User: What surface does this minibinder cover on its target, the putative histone acetyltransferase HPA 2 from Flavobacteriia?

Target: MKIRKILPEDNQAIKEIIQVSILEHGAPKIGTAYSDAATQAMYEQYQKPRRTYYVVEIDGVVVGGAGIAPLDNYNGNVSELQKMYFKPEVRGKGYGKKLMMICLERAKELQFESVYLETMDNMYDAQGLYKHVGFKLLDGPLGDTGHFSCPVQMILKF

Starting binder: QEVDESQLPPAAATFHRFLRLAYASMVIKAARAAAAGGGAAAFDALLDEFRAMQDAMAEEMRRPAGGLSESDEETIQRLRQDHNQEYIEHLRQQ

The predicted pose of the binder on its target:
């Protein structure tokens, strides 16, 4: 298992993982990461300032990823944990926690004050992980990400 | 809203859940637009956005094999009418 920054050749694999995972959870294309412009060009989108996307590679195959970026449409020094999805066969093996901790450390390196996320209400295992590492529920969204089908908002302050 | 999703056909229940999420998002946008000094044109654009979200979701649901039954379409149309009226009233209160 190898965690590394995204490369241009990863675009198709990570797009498919994101989109298939969203549909597997019963979420619509509308109001989720499925329809994000970034999903069509992941490498390119994370070359912009204060952004990093990591992929998990097993035996040369990309099996998941997660990243951080500045929170859209928000004037605070807040990053967003973005597009954390994995192929089904690698879930529940601790890769999500490991990758999230790398993303949190990267957000600190890039001098963000906190990390924000939005998730689906039926992603119970993910929510449990977020709470375990110190994320707290919010009463509503910060900024405007366009992900209205992800009604659970959480934040971790450094 | 007074709708009991467990009494709806599966497709209509799915659409209603989407509609409640979209509505909650649009309520927040309405409050933010009002705080920024937005007027009637801004609120008209928000109503248009809410309707467009609904159109997109209905179209997404029609694409799979089987699509939406006539009964599903009728139920969805009623849900849309009720929520659009609720949002219009919400905007008037801003």
């Amino acid at each position: 298992m190898k965690i590394r920054k995204i490369l241009p050749e990863d675009n198709q694999a990570i797009k498919e993982i994101i989109q298939v995972s969203i549909l597997e959870h019963g979420a619509p294309k509308i109001g989720t990461a499925y329809s994000d412009a970034a999903t069509q060009a992941m490498y390119e989108q994370y070359q912009k300032p204060r952004r990093t996307y990591y992929v998990v590679e097993i035996d040369g195959v990309v099996v998941g990823g997660a990243g951080i970026a500045p929170l859209d449409n928000y004037n605070g020094n807040v990053s967003e944990l973005q597009k954390m999805y994995f192929k089904p066969e690698v879930r529940g093996k601790g890769y999500g926690k490991k990758l999230m901790m790398i993303c949190l450390e990267r957000a600190k390196e890039l001098q963000f004050e906190s990390v924000y996320l939005e998730t689906m209400d039926n992603m119970y295992d993910a929510q449990g992980l977020y709470k375990h590492v110190g994320f707290k529920l919010l009463d509503g969204p910060l900024g405007d990400t366009g992900h209205f089908s992800c009604p659970v908002q959480m934040i971790l302050k450094f | 809203q007074e709708v009991d999703e467990s009494q709806l056909p599966p497709a209509a229940a799915t659409f209603h859940r989407f509609l409640r999420l979209a509505y909650a998002s649009m309520v927040i946008k309405a409050a933010r637009a009002a705080a920024a000094g937005g007027g009637a044109a801004a609120f008209d654009a928000l109503l248009d956005e809410f309707r467009a979200m609904q159109d997109a979701m209905a179209e997404e649901m029609r694409r799979p094999a089987g699509g939406l039954s006539e009964s599903d379409e009728e139920t969805i149309q009623r849900l849309r009418q009720d929520h659009n009226q609720e949002y219009i009233e919400h905007l008037r209160q801003q």

Model: It covers a patch of loops, with target P28, K29 and I30 in one stretch and P141 through P151 in another. The binder's first helix lies mainly against the latter, its second mainly against the former, and both touch target F148. All structures and effects on binding here come from computation, not measurement.

User: How does the first trial, S25F+M57L, fare?

Model: Binder S25, in the first helix, touches target F148, while M57, in the second, rests on target P28. The pair is inferior by the score, so the start remains the incumbent. No reliable pose emerges to show which change is responsible.

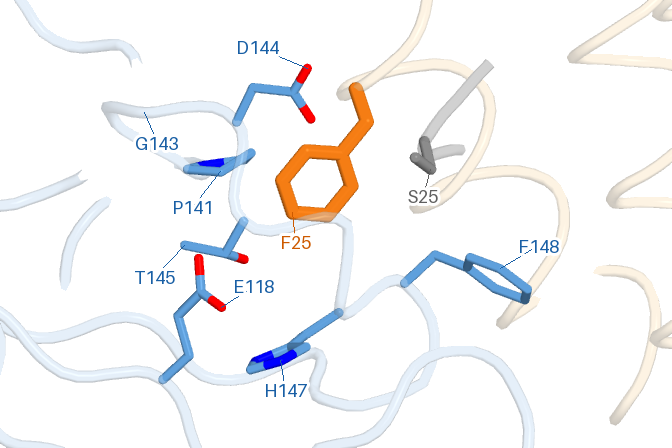
Binder S25F near target P141, D144 and F148, with the old side chain gray, the new one orange and target residues blue. Dashes in these pictures mark polar contacts in a single prediction; the text counts only contacts that most of the models share.

User: What about R32L+E60D?

Model: Binder R32, in the first helix, hydrogen-bonds to the backbone of target P141 and G143. E60, in the second, lies against target P28 and K29 and bonds to the latter's backbone. The changes are predicted to diminish binding. The pose is uncertain, but leucine's side chain cannot donate hydrogen bonds, and aspartate may be too short.

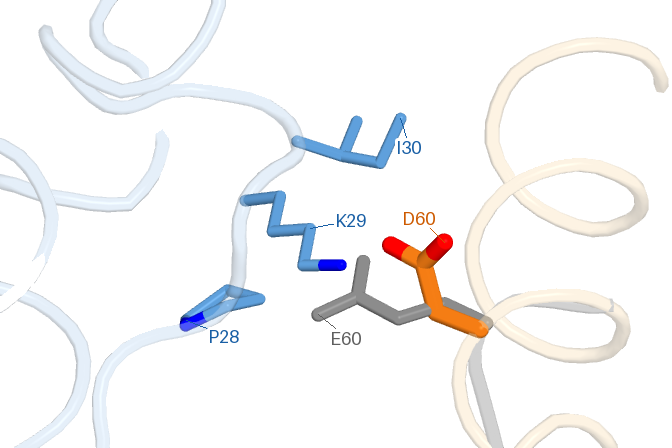
Binder E60D, overlaid on the earlier pose, beside target P28, K29 and I30.

User: And R17K+M57L?

Model: Binder R17, in the first helix, has no steady partner, and M57 touches target P28. This variant is far superior by the score and becomes the incumbent. K17 forms a salt bridge with target D121, and L57 reaches target I30 as well as P28. Binder F18 shifts from target I30 and F148 to A27, P28 and S149, while binder S25 loses its contact in this model. Charge pairing and rearranged packing may both contribute.

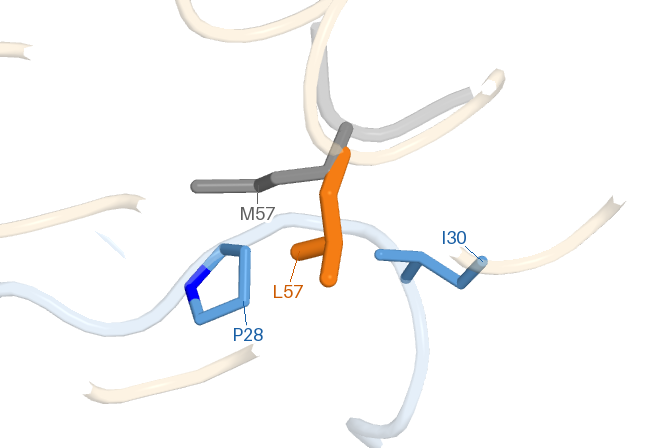
Binder M57L beside target P28 and I30.

User: What does F18S do?

Model: Binder F18, in the first helix, sits against target A27, P28 and S149. Serine is predicted to diminish binding sharply. It only grazes target P28 and F148, and binder K17 loses its salt bridge while L21 and L57 each lose some packing. The ring probably helps seat its neighbours.

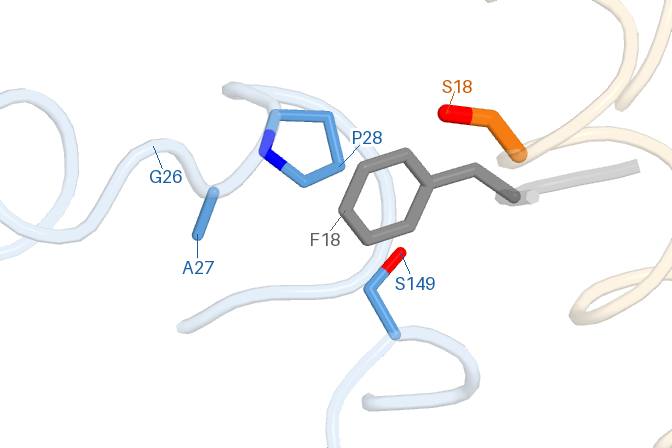
Binder F18S with target G26, A27, P28 and S149.

User: How about F18T+R32H?

Model: These replace the same ring and the arginine bonded to the backbone of target P141 and G143. By the score, the result is far inferior. T18 skims target P28, F148 and S149, H32 hardly reaches target G143, and the binder's second helix loses contacts with target P28 and I30. Shorter side chains may loosen the hold on both loops.

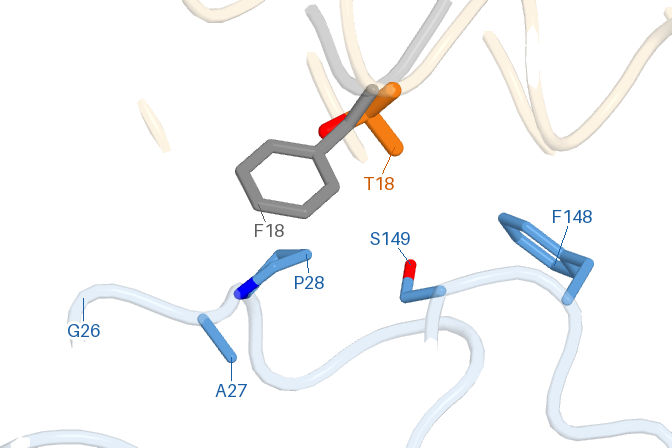
Binder F18T with target A27, P28, F148 and S149.

User: What happens with M53I?

Model: Binder M53, in the second helix, lies against target I30 and F148. Isoleucine is predicted to boost binding and joins the incumbent. Its partners are the same, so the contacts don't explain the gain; perhaps a stiffer, branched side chain suits this hydrophobic spot.

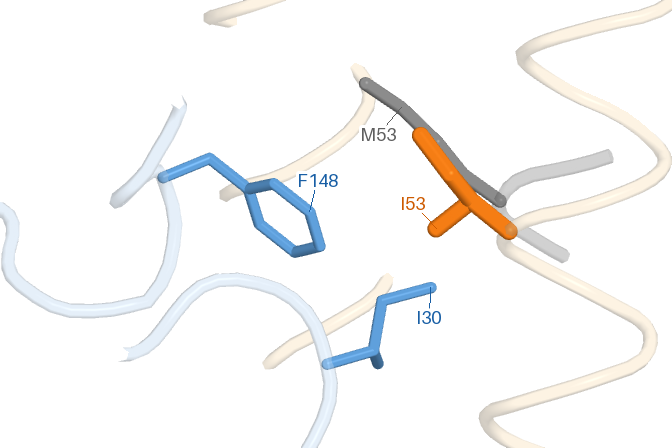
Binder M53I beside target I30 and F148.

User: And L21N?

Model: Binder L21, in the first helix, contacts target F148, S149 and P151. Asparagine is far inferior by the score. There is no dependable pose, though a polar amide plausibly makes a poor partner for those phenylalanine and proline rings.

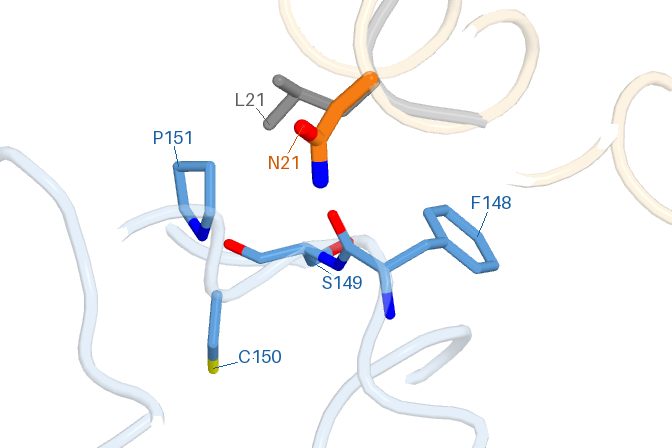
Binder L21N, overlaid on the earlier pose, near target F148, S149 and P151.

User: What comes of F18H+S25Y?

Model: Binder F18 meets target A27, P28 and S149, and S25 touches target F148 in the incumbent. Predicted binding is essentially unchanged, and neither change is kept. H18 retains target P28 and hydrogen-bonds to S149. Y25 lies against target P141, G146 and F148, bonding to D144 and the backbone of T145 and G146. Binder K29 also gains a salt bridge to target D144. Gains around the tyrosine could offset a cost at position 18, but the trial doesn't separate them.

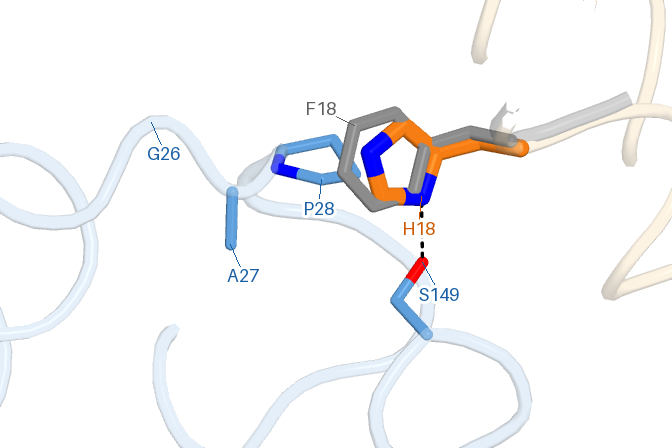
Binder F18H with target A27, P28 and S149.

User: How does L19M+L21N compare?

Model: Binder L19, in the first helix, has no lasting target contact, whereas L21 covers target F148, S149 and P151. The pair is predicted to diminish binding greatly. M19 stays unengaged, and N21 keeps only target P151. Binder F18 and I53 also lose contacts, although binder K29 pairs with target D144. Since L21N fares similarly alone, it is the likely cause.

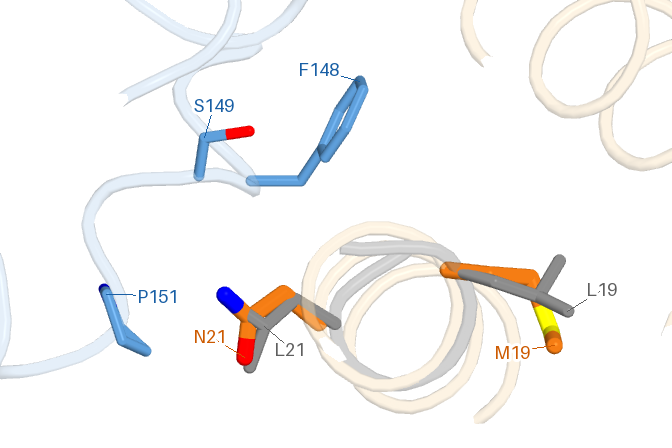
Binder L19M+L21N with target F148, S149 and P151.

User: What about I28A+E60F?

Model: Binder I28, in the first helix, touches target P141. E60 rests on target P28 and K29 and bonds to the backbone of K29 and I30. The score rates this variant far inferior. Alanine loses the contact, while F60 lies against target G26, A27 and P28 without those hydrogen bonds. Binder R32 trades its bond to target G143 for a salt bridge with D144. Either change could account for the drop.

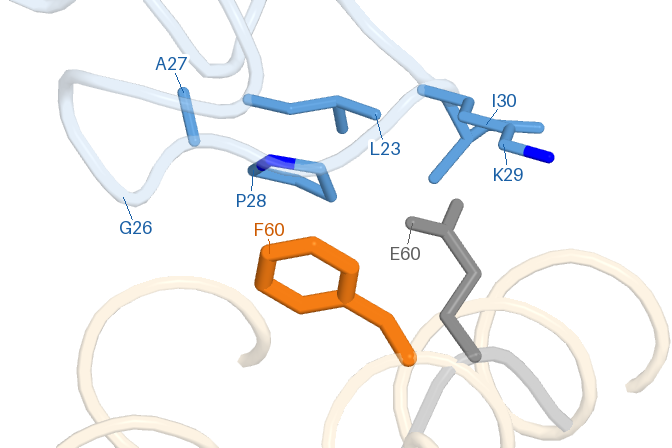
Binder E60F with target G26, A27, P28, K29 and I30.

User: And L21D+S25W?

Model: Binder L21 and S25 share target F148, with the leucine also reaching S149 and P151. Together the changes are predicted to diminish binding substantially. W25 spreads over target P141, D144 and F148, but D21 keeps only F148, and binder F18, I53 and E60 each lose a contact. A charge on this nonpolar patch is probably costly, though tryptophan's bulk may also disturb the fit.

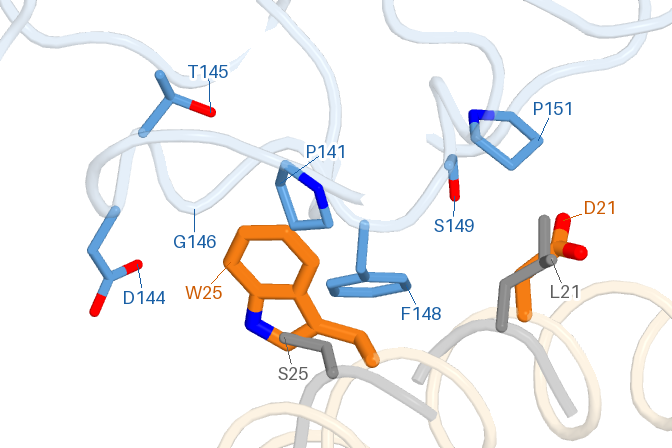
Binder L21D+S25W with target P141, D144, F148, S149 and P151.

User: What does A22G do?

Model: Binder A22, in the first helix, sits against target F148. Glycine is about level by the score, so the incumbent stands. It only brushes that ring, suggesting the alanine's methyl group contributes little.

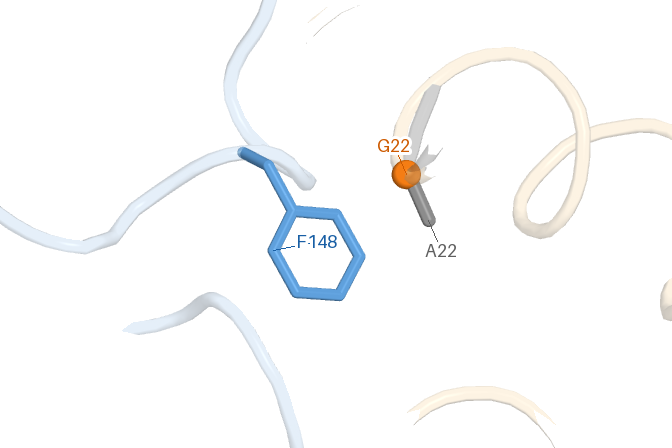
Binder A22G beside target F148.

User: How about L21N+L68S?

Model: Binder L21 rests on target F148, S149 and P151, while L68 lies in a binder loop without a steady target partner. This pair is inferior by the score. N21 keeps target F148 and P151, but both it and binder F18 lose target S149; binder K29 gains the bridge to target D144. Poorer packing is again plausible. S68 remains unengaged, and the contacts don't clearly explain why this loss is milder than in the other L21N trials.

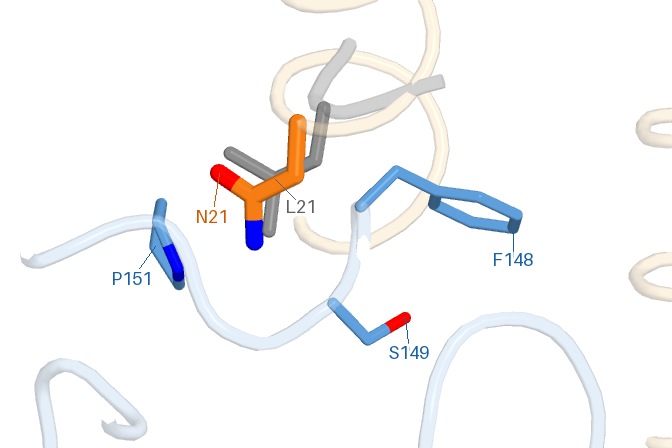
Binder L21N with target F148, S149 and P151.

User: What happens with F18V+A22F?

Model: Binder F18 touches target A27, P28 and S149, and A22 touches target F148. The combination is predicted to diminish binding severely. No trustworthy pose is available, so a gap at position 18 and crowding at 22 are only possibilities.

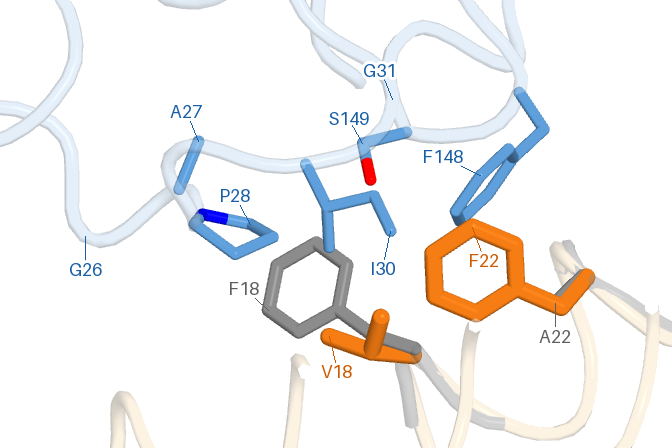
Binder F18V+A22F, overlaid on the earlier pose, with target A27, P28, I30, F148 and S149.

User: And K17H?

Model: Binder K17 makes the salt bridge with target D121. Histidine leaves predicted binding about the same, and lysine stays. H17 hydrogen-bonds to that aspartate, so a polar partner may serve as well as a full charge.

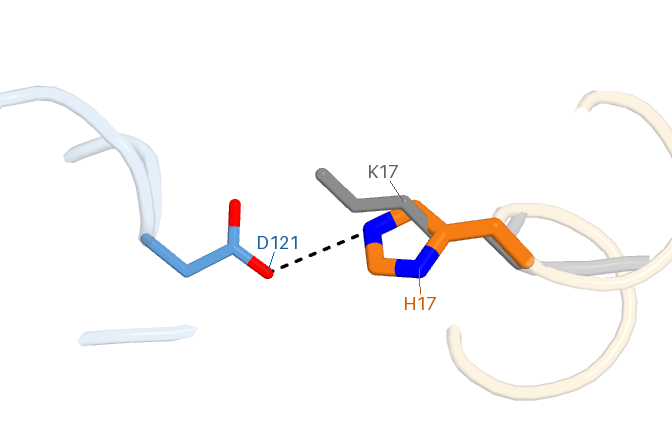
Binder K17H beside target D121.

User: How does L21F+R63E fare?

Model: Binder L21 contacts target F148, S149 and P151. R63, in the second helix, has no steady contact, though in the starting design it sits near the similarly charged target K29. The variant is superior by the score and becomes the incumbent. F21 keeps leucine's partners and adds target D121, while E63 forms a salt bridge with target K29. Broader packing and complementary charge may both help, but neither is tested alone.

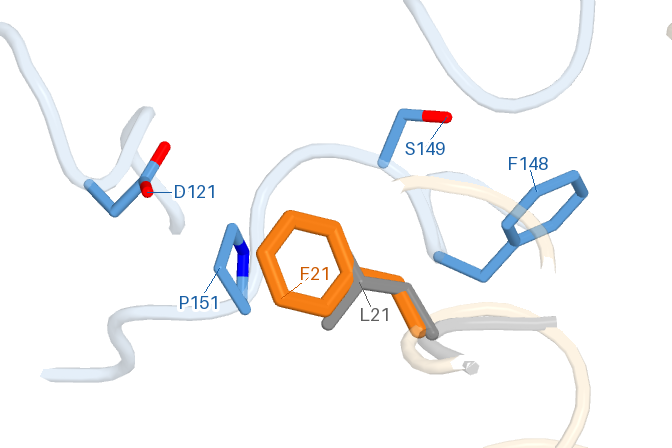
Binder L21F with target D121, F148, S149 and P151.

User: What about R32D+E63G?

Model: Binder R32 bonds to the backbone of target P141 and G143, and E63 pairs with target K29. Replacing them is predicted to diminish binding. Neither new residue holds a target contact. Aspartate cannot donate to backbone carbonyls, and glycine removes a charge and may loosen the helix, so both could matter.

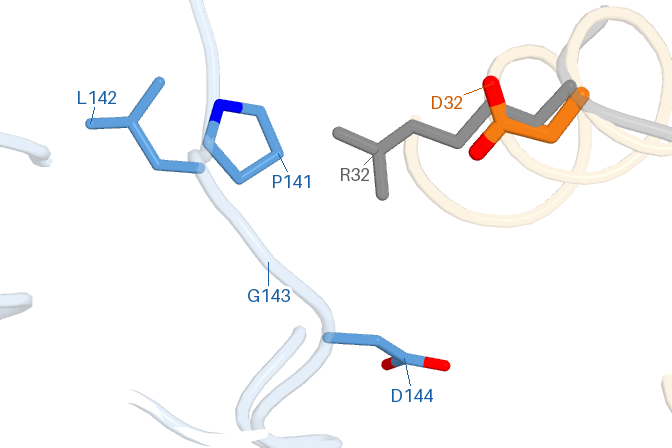
Binder R32D with target P141, L142, G143 and D144.

User: Which design is best overall?

Model: The incumbent carrying R17K+L21F+M53I+M57L+R63E, which is far superior to the start by the score and has a confidently predicted interface.

Final binder: QEVDESQLPPAAATFHKFLRFAYASMVIKAARAAAAGGGAAAFDALLDEFRAIQDALAEEMREPAGGLSESDEETIQRLRQDHNQEYIEHLRQQ

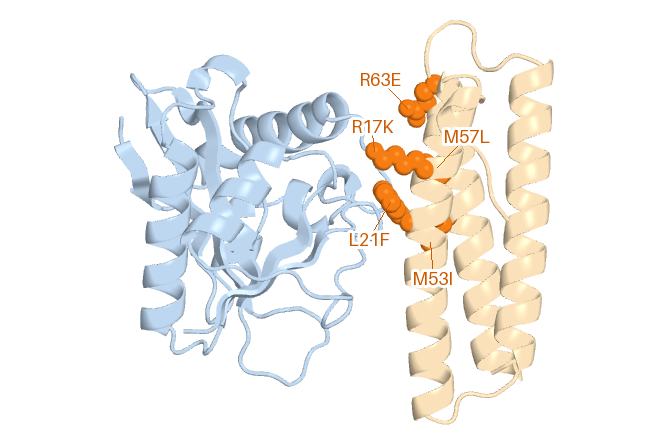
The whole final complex, with the target pale blue, the binder pale orange and side chains that differ from the start as orange spheres.

User: So what does this target want from a binder?

Model: The predictions favor a hydrophobic centre: a ring at binder position 18 against target P28 and S149, leucine or phenylalanine at 21 over target F148 and P151, and branched side chains at 53 and 57 around target I30.

Around that centre, they favor polar partners: lysine or histidine at binder 17 for target D121, arginine at 32 for the backbone of target P141 and G143, and glutamates at 60 and 63 for the backbone and charge of target K29. Support for positions 32, 57, 60 and 63 comes only from paired changes. Binder I28 and K29 complete the modelled interface at target P141 and D144.

The predictions argue against small side chains at binder 18 and asparagine or aspartate at 21, and more tentatively against giving up the backbone hydrogen bonds made from 32 and 60.